A phenylalanine lies midway along a glycine- and lysine-rich loop of the target, a protein from Akkermansiaceae annotated as Plancto ver chp (verruc plancto-restricted protein). The binder modelled against it was a 116-residue nanobody, numbered here sequentially rather than by an antibody scheme. All structures and outcomes below are computed predictions, unverified by experiment.

Target: MEFANCFEDGVELACRKDPRFKADAYDFLRKAMDVATERYACSRSNKHLSAEELYIGCCAHALEEYGPLAKLVLQSWGVRSSEDVGCLVYNLIEVGIFGKQKGDSQDEFAGLPSMEKILDEPYCPEEQDGCRAQG

Starting binder: EVQLVESGGGLVQAGGSLRLFCAASGFTVSTADIAWLRQAPGKRREWVALIYTDGDTDYADSVKDRFTISRDNAKNTVSLQMNSLKPEDTAIYFCARFLGWEFVLWGQGTQVTVSS

Structure prediction before any mutation:
Amino acid sequence: MEFANCFEDGVELACRKDPRFKADAYDFLRKAMDVATERYACSRSNKHLSAEELYIGCCAHALEEYGPLAKLVLQSWGVRSSEDVGCLVYNLIEVGIFGKQKGDSQDEFAGLPSMEKILDEPYCPEEQDGCRAQG
Amino acid sequence: EVQLVESGGGLVQAGGSLRLFCAASGFTVSTADIAWLRQAPGKRREWVALIYTDGDTDYADSVKDRFTISRDNAKNTVSLQMNSLKPEDTAIYFCARFLGWEFVLWGQGTQVTVSS
Repeated sequence: MEFANCFEDGVELACRKDPRFKADAYDFLRKAMDVATERYACSRSNKHLSAEELYIGCCAHALEEYGPLAKLVLQSWGVRSSEDVGCLVYNLIEVGIFGKQKGDSQDEFAGLPSMEKILDEPYCPEEQDGCRAQG
Repeated sequence: EVQLVESGGGLVQAGGSLRLFCAASGFTVSTADIAWLRQAPGKRREWVALIYTDGDTDYADSVKDRFTISRDNAKNTVSLQMNSLKPEDTAIYFCARFLGWEFVLWGQGTQVTVSS
């Protein structure tokens, strides 16, 4: 079993083992995780994000970085769903640069809110400026 | 220089006990989540125990109630007390700094061998 000594080597190994995802997806995941930790876990001792916190954080970060293009950018890297985010995380665990805590499983990334629904701006409050929602 | 150094490994008979130490330098151990992991020959490296900055702990099911992780802030060390050792506990044991989901610093490892 080949383990990586640094993040960049780990991403290279992960991309070789799972060609569905580009290296950019893993770089994005790491940055999104840092931001999500600051947003959701900054006041608590355990900085380990739940699967849902990490996933929602990835979606929020993508919206902040890419706005209306967020879905297309993530898709260009192979990321279409919460399960795909889980694959990125567990691919990094397999190469030894991420680790899981007690109770973590890849199945926790299944059944989370749709990536399309999270990225869908029409569900913002209808009273916001520029919203054309009728009904 | 930021590093972690393991010590305390050795040969022990099944049912026995051993205490491992992880000495941190270049950072204060109480500011970091520290984990023990192990790798048996031909096996994947697996998580064993974790101590958080606030002192809470977690353990893998395979070692729960037999192993205890603790921190000594005065000596800047983390230790792993291993009781009721089994041959399947034979492995190289590593300590690592864990930040969120990522291992960001590793020690060189110390060998533990449990004979029947």

At the outset, the binder's CDR3 lay along that loop, with Trp101 among target Met33, Leu54, Val89, Ile93 and Phe98. Each variant was compared with its parent, the best design up to that point.

## Variant 1: D58Y

With D58Y, predicted binding held about steady. Asp58, in CDR2, had only grazed target Gln101, whereas the tyrosine rested against target Lys100. The pose shifted and several framework contacts were exchanged, so gains and losses may have cancelled. The parent was kept.

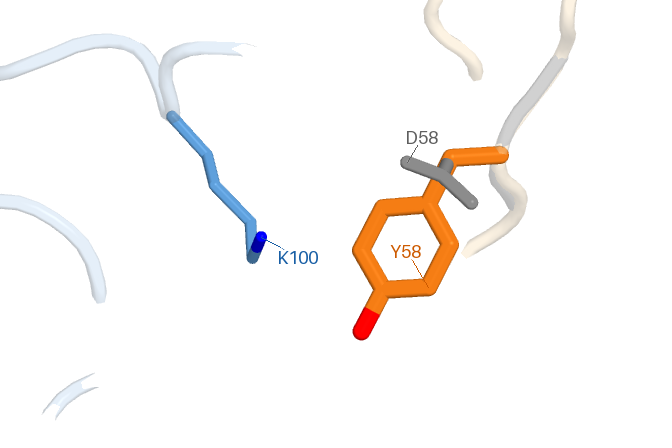
D58Y near target Lys100, with the old binder overlaid on the new pose, the old side chain gray, the new one orange and target residues blue. The close-ups each come from a single predicted structure, whose polar contacts are dashed; the text follows the consensus of the predictions, so the two can differ.

## Variant 2: D54G and E102D

Once D54G and E102D were introduced, the modelled interaction weakened. In the parent, CDR2's Asp54 hydrogen-bonded to target Ser45, and CDR3's Glu102 formed a salt bridge with target Arg30. Glycine has no side chain, and aspartate may be too short for that bridge. The variant could not be placed reliably, leaving the cause uncertain, and it was dropped.

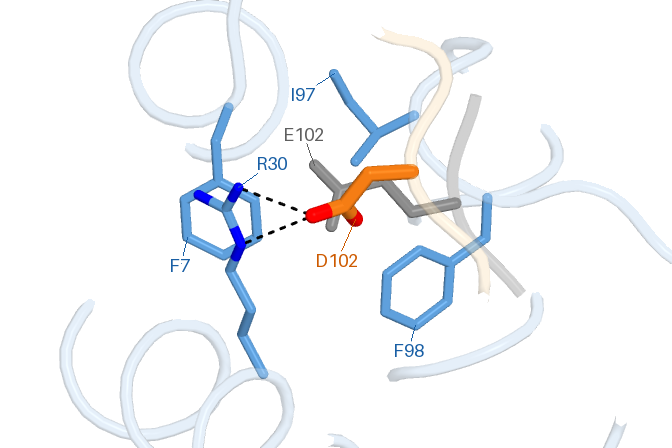
E102D with target Phe7, Arg30, Ile97 and Phe98.

## Variant 3: F103Y

F103Y sent predicted affinity sharply up. This CDR3 ring lay against target Phe98 and Gly99 both before and after. Nearby, binder Leu99 gained contact with target Lys47, and binder Gly100 made a backbone hydrogen bond with target Asn46. The added hydroxyl had no evident partner, so the benefit may have come from a better-seated loop. This became the parent.

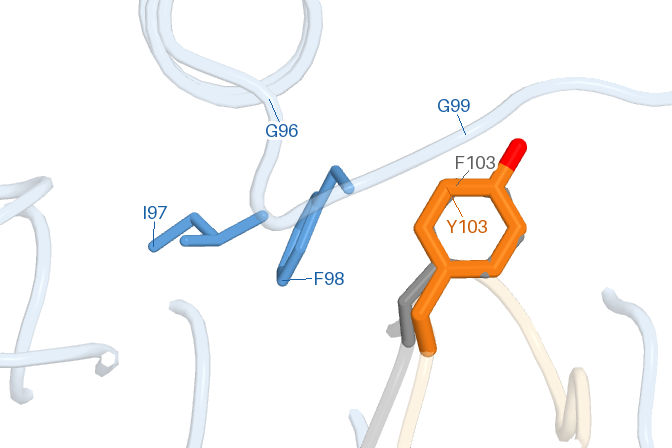
F103Y beside target Gly96, Ile97, Phe98 and Gly99.

## Variant 4: T53I and D58G

T53I with D58G was a predicted setback. In CDR2, Thr53 had brushed target Ser45 and Asp58 had leaned on target Lys102; neither replacement kept a stable contact. The backbone bond from binder Gly100 to target Asn46 also disappeared. Either substitution could have been responsible, and neither was retained.

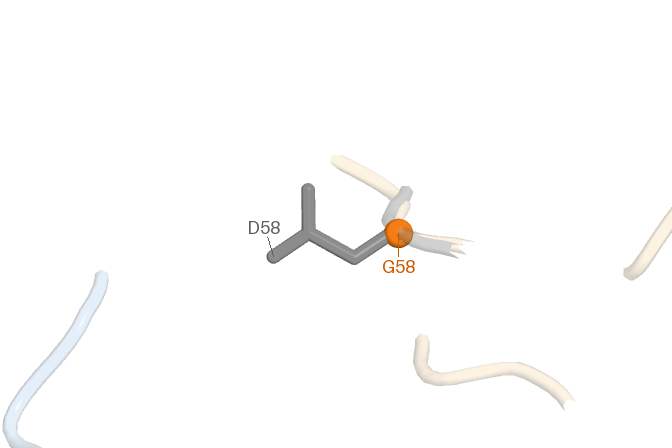
D58G, with the old binder overlaid on the new pose and no target residue close enough to draw.

## Variant 5: L99A

The L99A variant underperformed its parent in modelled binding. Leu99, in CDR3, had rested against target Asn46 and Lys47, which alanine no longer reached. The neighbouring Gly100 lost its backbone bond to Asn46, suggesting that leucine's bulk helped hold the two loops together. Leucine stayed.

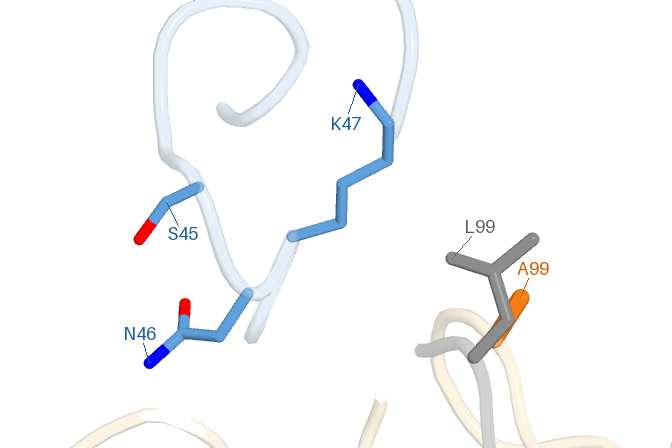
L99A with target Ser45, Asn46 and Lys47.

## Variant 6: Y59W and F98K

With Y59W and F98K, predicted binding improved. CDR2 position 59 had no lasting target contact with either ring. In CDR3, the phenylalanine at 98 had lain against target Gly99 and Lys100; lysine kept the Gly99 contact and added hydrogen bonds to its backbone and to target His48. A flexible donor plausibly suited this polar spot, although the substitutions were not tested separately. Both were carried forward.

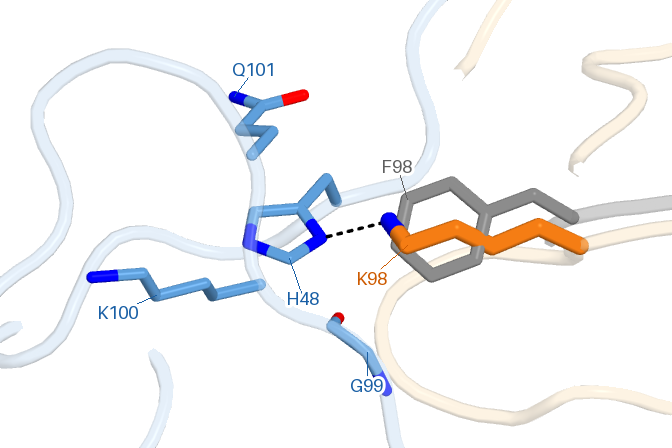
F98K with target His48, Gly99, Lys100 and Gln101.

## Variant 7: W59Y and V104E

Once W59Y and V104E were introduced, the computed interaction weakened. Neither the reverted CDR2 position nor CDR3 position 104 held a steady target contact, before or after. Around target Lys102, binder Thr57 and Asp58 lost contacts while Tyr52, Asp54 and Asp56 gained them. That exchange did not clearly explain the decline, and the parent stood.

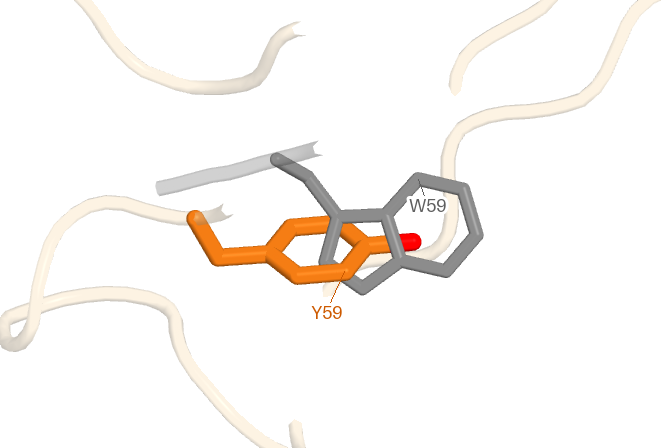
W59Y, with no target residue near enough to draw.

## Variant 8: K98T and Y103F

K98T with Y103F sent predicted affinity far down. In the parent, binder Lys98 bonded to target His48 and Gly99, while Tyr103 lay along target Gly96 to Gly99. Threonine probably lacked lysine's reach, and phenylalanine undid an earlier gain. No trustworthy pose emerged, so these explanations remained tentative. The pair was discarded.

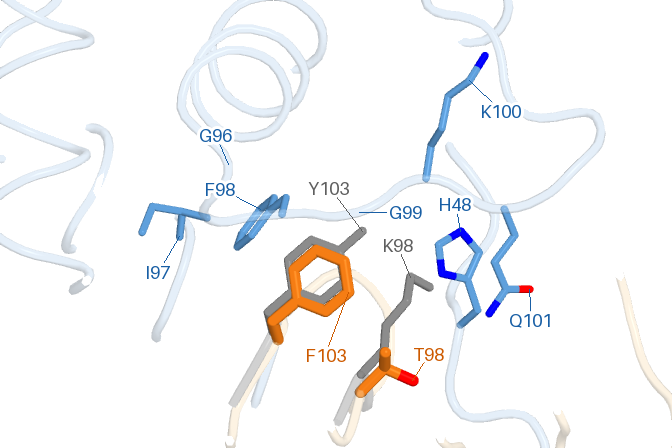
Y103F and K98T with target His48 and the stretch from Gly96 to Gln101.

## Variant 9: E102R and Y103L

E102R with Y103L amounted to a large predicted setback. Binder Glu102 had paired with target Arg30; arginine instead touched target Met33 and formed a salt bridge with target Asp34. Leu103 kept the backbone bond to target Ile97 but lost tyrosine's contact with Gly96. Placing a positive charge near Arg30 and removing the ring could both have hurt. Neither substitution was kept.

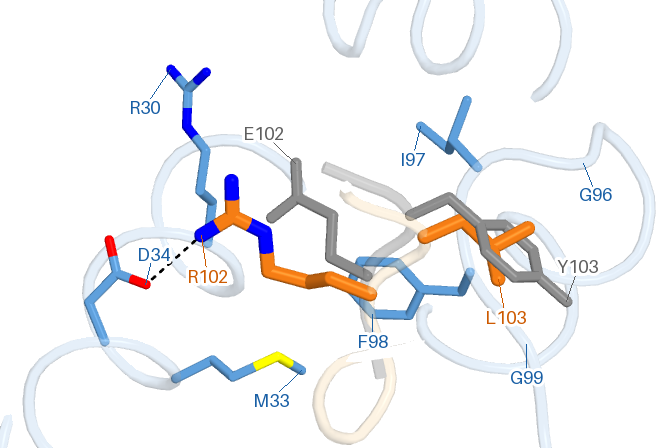
Y103L and E102R with target Arg30, Met33, Asp34 and Gly96 to Gly99.

## Variant 10: L50S and D54S

The L50S and D54S variant outperformed its parent in modelled binding. In CDR2, Leu50 had only skimmed target Lys100, Asp54 by now had no stable partner, and neither serine made a lasting contact. However, binder Asp33 gained a hydrogen bond to target Gln101, and binder Tyr52 engaged the Lys100 backbone and Lys102. Smaller side chains may have let this target loop settle closer. The pair was carried forward.

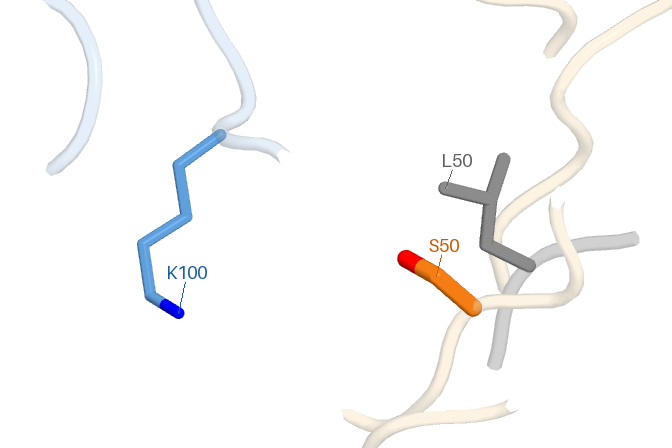
L50S near target Lys100.

## Variant 11: V104I

With V104I, predicted binding deteriorated. Neither valine nor isoleucine touched the target consistently, yet binder Tyr52 lost its hold on target Lys100 and Lys102, and Thr57 lost its backbone bond to Lys102. The extra bulk may have acted indirectly, by a route the contacts did not reveal. Valine remained.

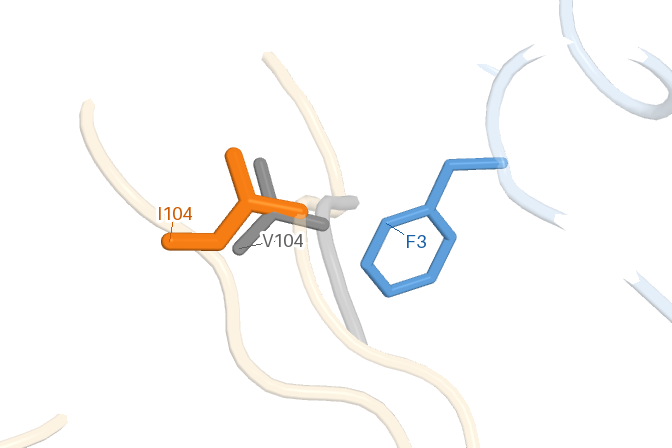
V104I near target Phe3.

## Variant 12: Y52R and W101Y

Once Y52R and W101Y were introduced, the modelled interaction weakened greatly. Arg52 bonded to target Gln101 but gave up tyrosine's bonds to the backbone of target Lys100 and Lys102. Tyr101 preserved tryptophan's hydrogen bonds to target Leu49 and Gly99, yet no longer reached target Ile93, Lys100 or Asp104. The smaller ring probably underfilled this largely hydrophobic pocket. The parent was kept.

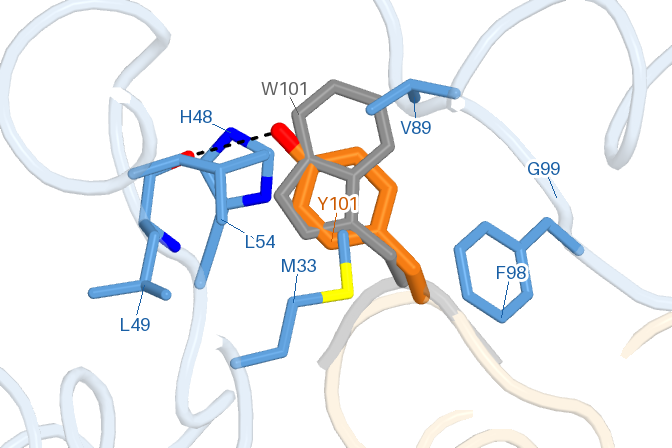
W101Y among target Met33, His48, Leu49, Leu54, Val89, Phe98 and Gly99.

## Variant 13: D58A and E102Q

D58A with E102Q brought predicted affinity down. Ala58 still touched target Lys102 but lost aspartate's salt bridge to target Lys100. Gln102 hydrogen-bonded to target Asp34 in place of glutamate's bridge to Arg30. Neutral side chains apparently made up poorly for the lost charge pairs, though their separate costs were unresolved. Both acids stayed.

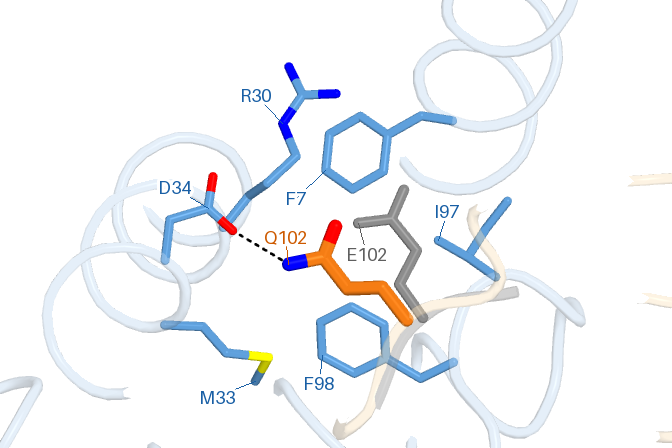
E102Q with target Phe7, Arg30, Met33, Asp34, Ile97 and Phe98.

## Variant 14: Y52R and T53R

Y52R with T53R was predicted to be roughly neutral. Arg52 lost tyrosine's backbone bonds and merely grazed target Gln101, while Arg53 sat more fully against target Ser45 than threonine had. Binder Asp58 and Trp59 gained polar contacts to target Lys102. This tolerance of Y52R pointed to W101Y as the main cost in variant 12, unless Arg53 compensated here. The parent was unchanged.

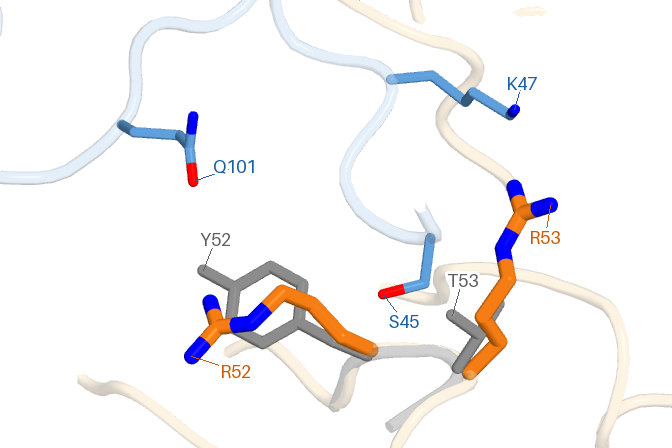
Y52R and T53R with target Ser45, Lys47 and Gln101, the old binder overlaid on the new pose.

## Variant 15: D58E and E102L

The D58E and E102L variant fell far short of its parent in predicted binding. Glu58 bonded to the backbone of target Lys102 but lost aspartate's salt bridge to Lys100. Leu102 touched target Arg30, Met33 and Phe98 without being able to pair with the arginine's charge. Hydrophobic contact seemed a poor replacement, although the changes in CDR2 could also have contributed. The pair was dropped.

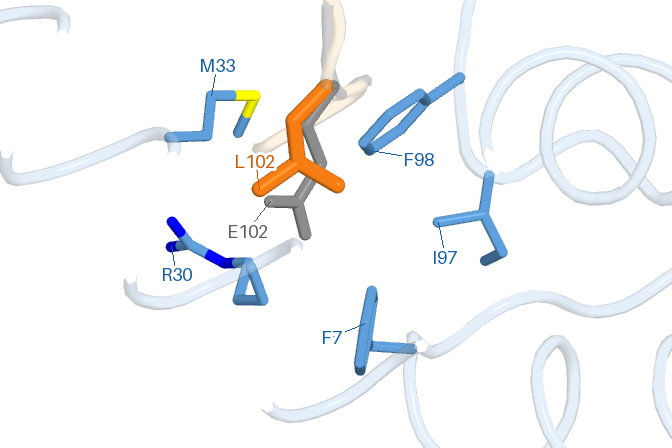
E102L with target Phe7, Arg30, Met33, Ile97 and Phe98.

## What the predictions favor

The best design was variant 10, carrying L50S, D54S, Y59W, F98K and F103Y. Its interface was modelled with confidence, and its predicted binding was far better than that of the starting binder.

Final binder: EVQLVESGGGLVQAGGSLRLFCAASGFTVSTADIAWLRQAPGKRREWVASIYTSGDTDWADSVKDRFTISRDNAKNTVSLQMNSLKPEDTAIYFCARKLGWEYVLWGQGTQVTVSS

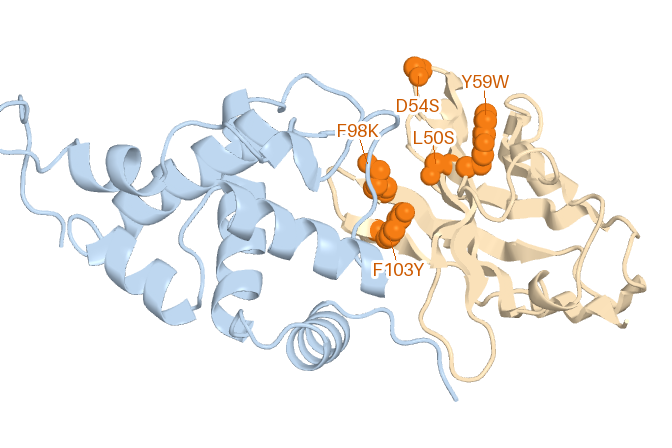
The final complex, with the target pale blue, the binder pale orange and side chains that differ from the start as orange spheres.

The predictions favored an interface carried by binder positions 98 to 103. That meant tryptophan at 101 to fill the pocket around target Met33, Leu54, Val89 and Ile93, glutamate at 102 to pair with target Arg30, and tyrosine at 103 along target Gly96 to Gly99. Leucine suited position 99 beside target Lys47, and Gly100 supplied backbone bonds to target Asn46 and His48. A long hydrogen-bond donor such as lysine appeared to suit 98. The support was most direct for Tyr103 and Leu99, which were tested singly.

CDR2 was more tolerant. The favored arrangement had small polar residues at 50 and 54, with Tyr52 and Asp58 facing target Lys100 to Lys102, though some replacements at 52 and 58 were about neutral. Trp59 came with a gain but had no demonstrated role of its own.

The predictions argued against shrinking the side chains at 99 or 101, replacing Tyr103 or Val104, and shortening, neutralizing or reversing the charged side chain at 102. Every variant that altered Glu102 fared worse, although each also carried a second substitution.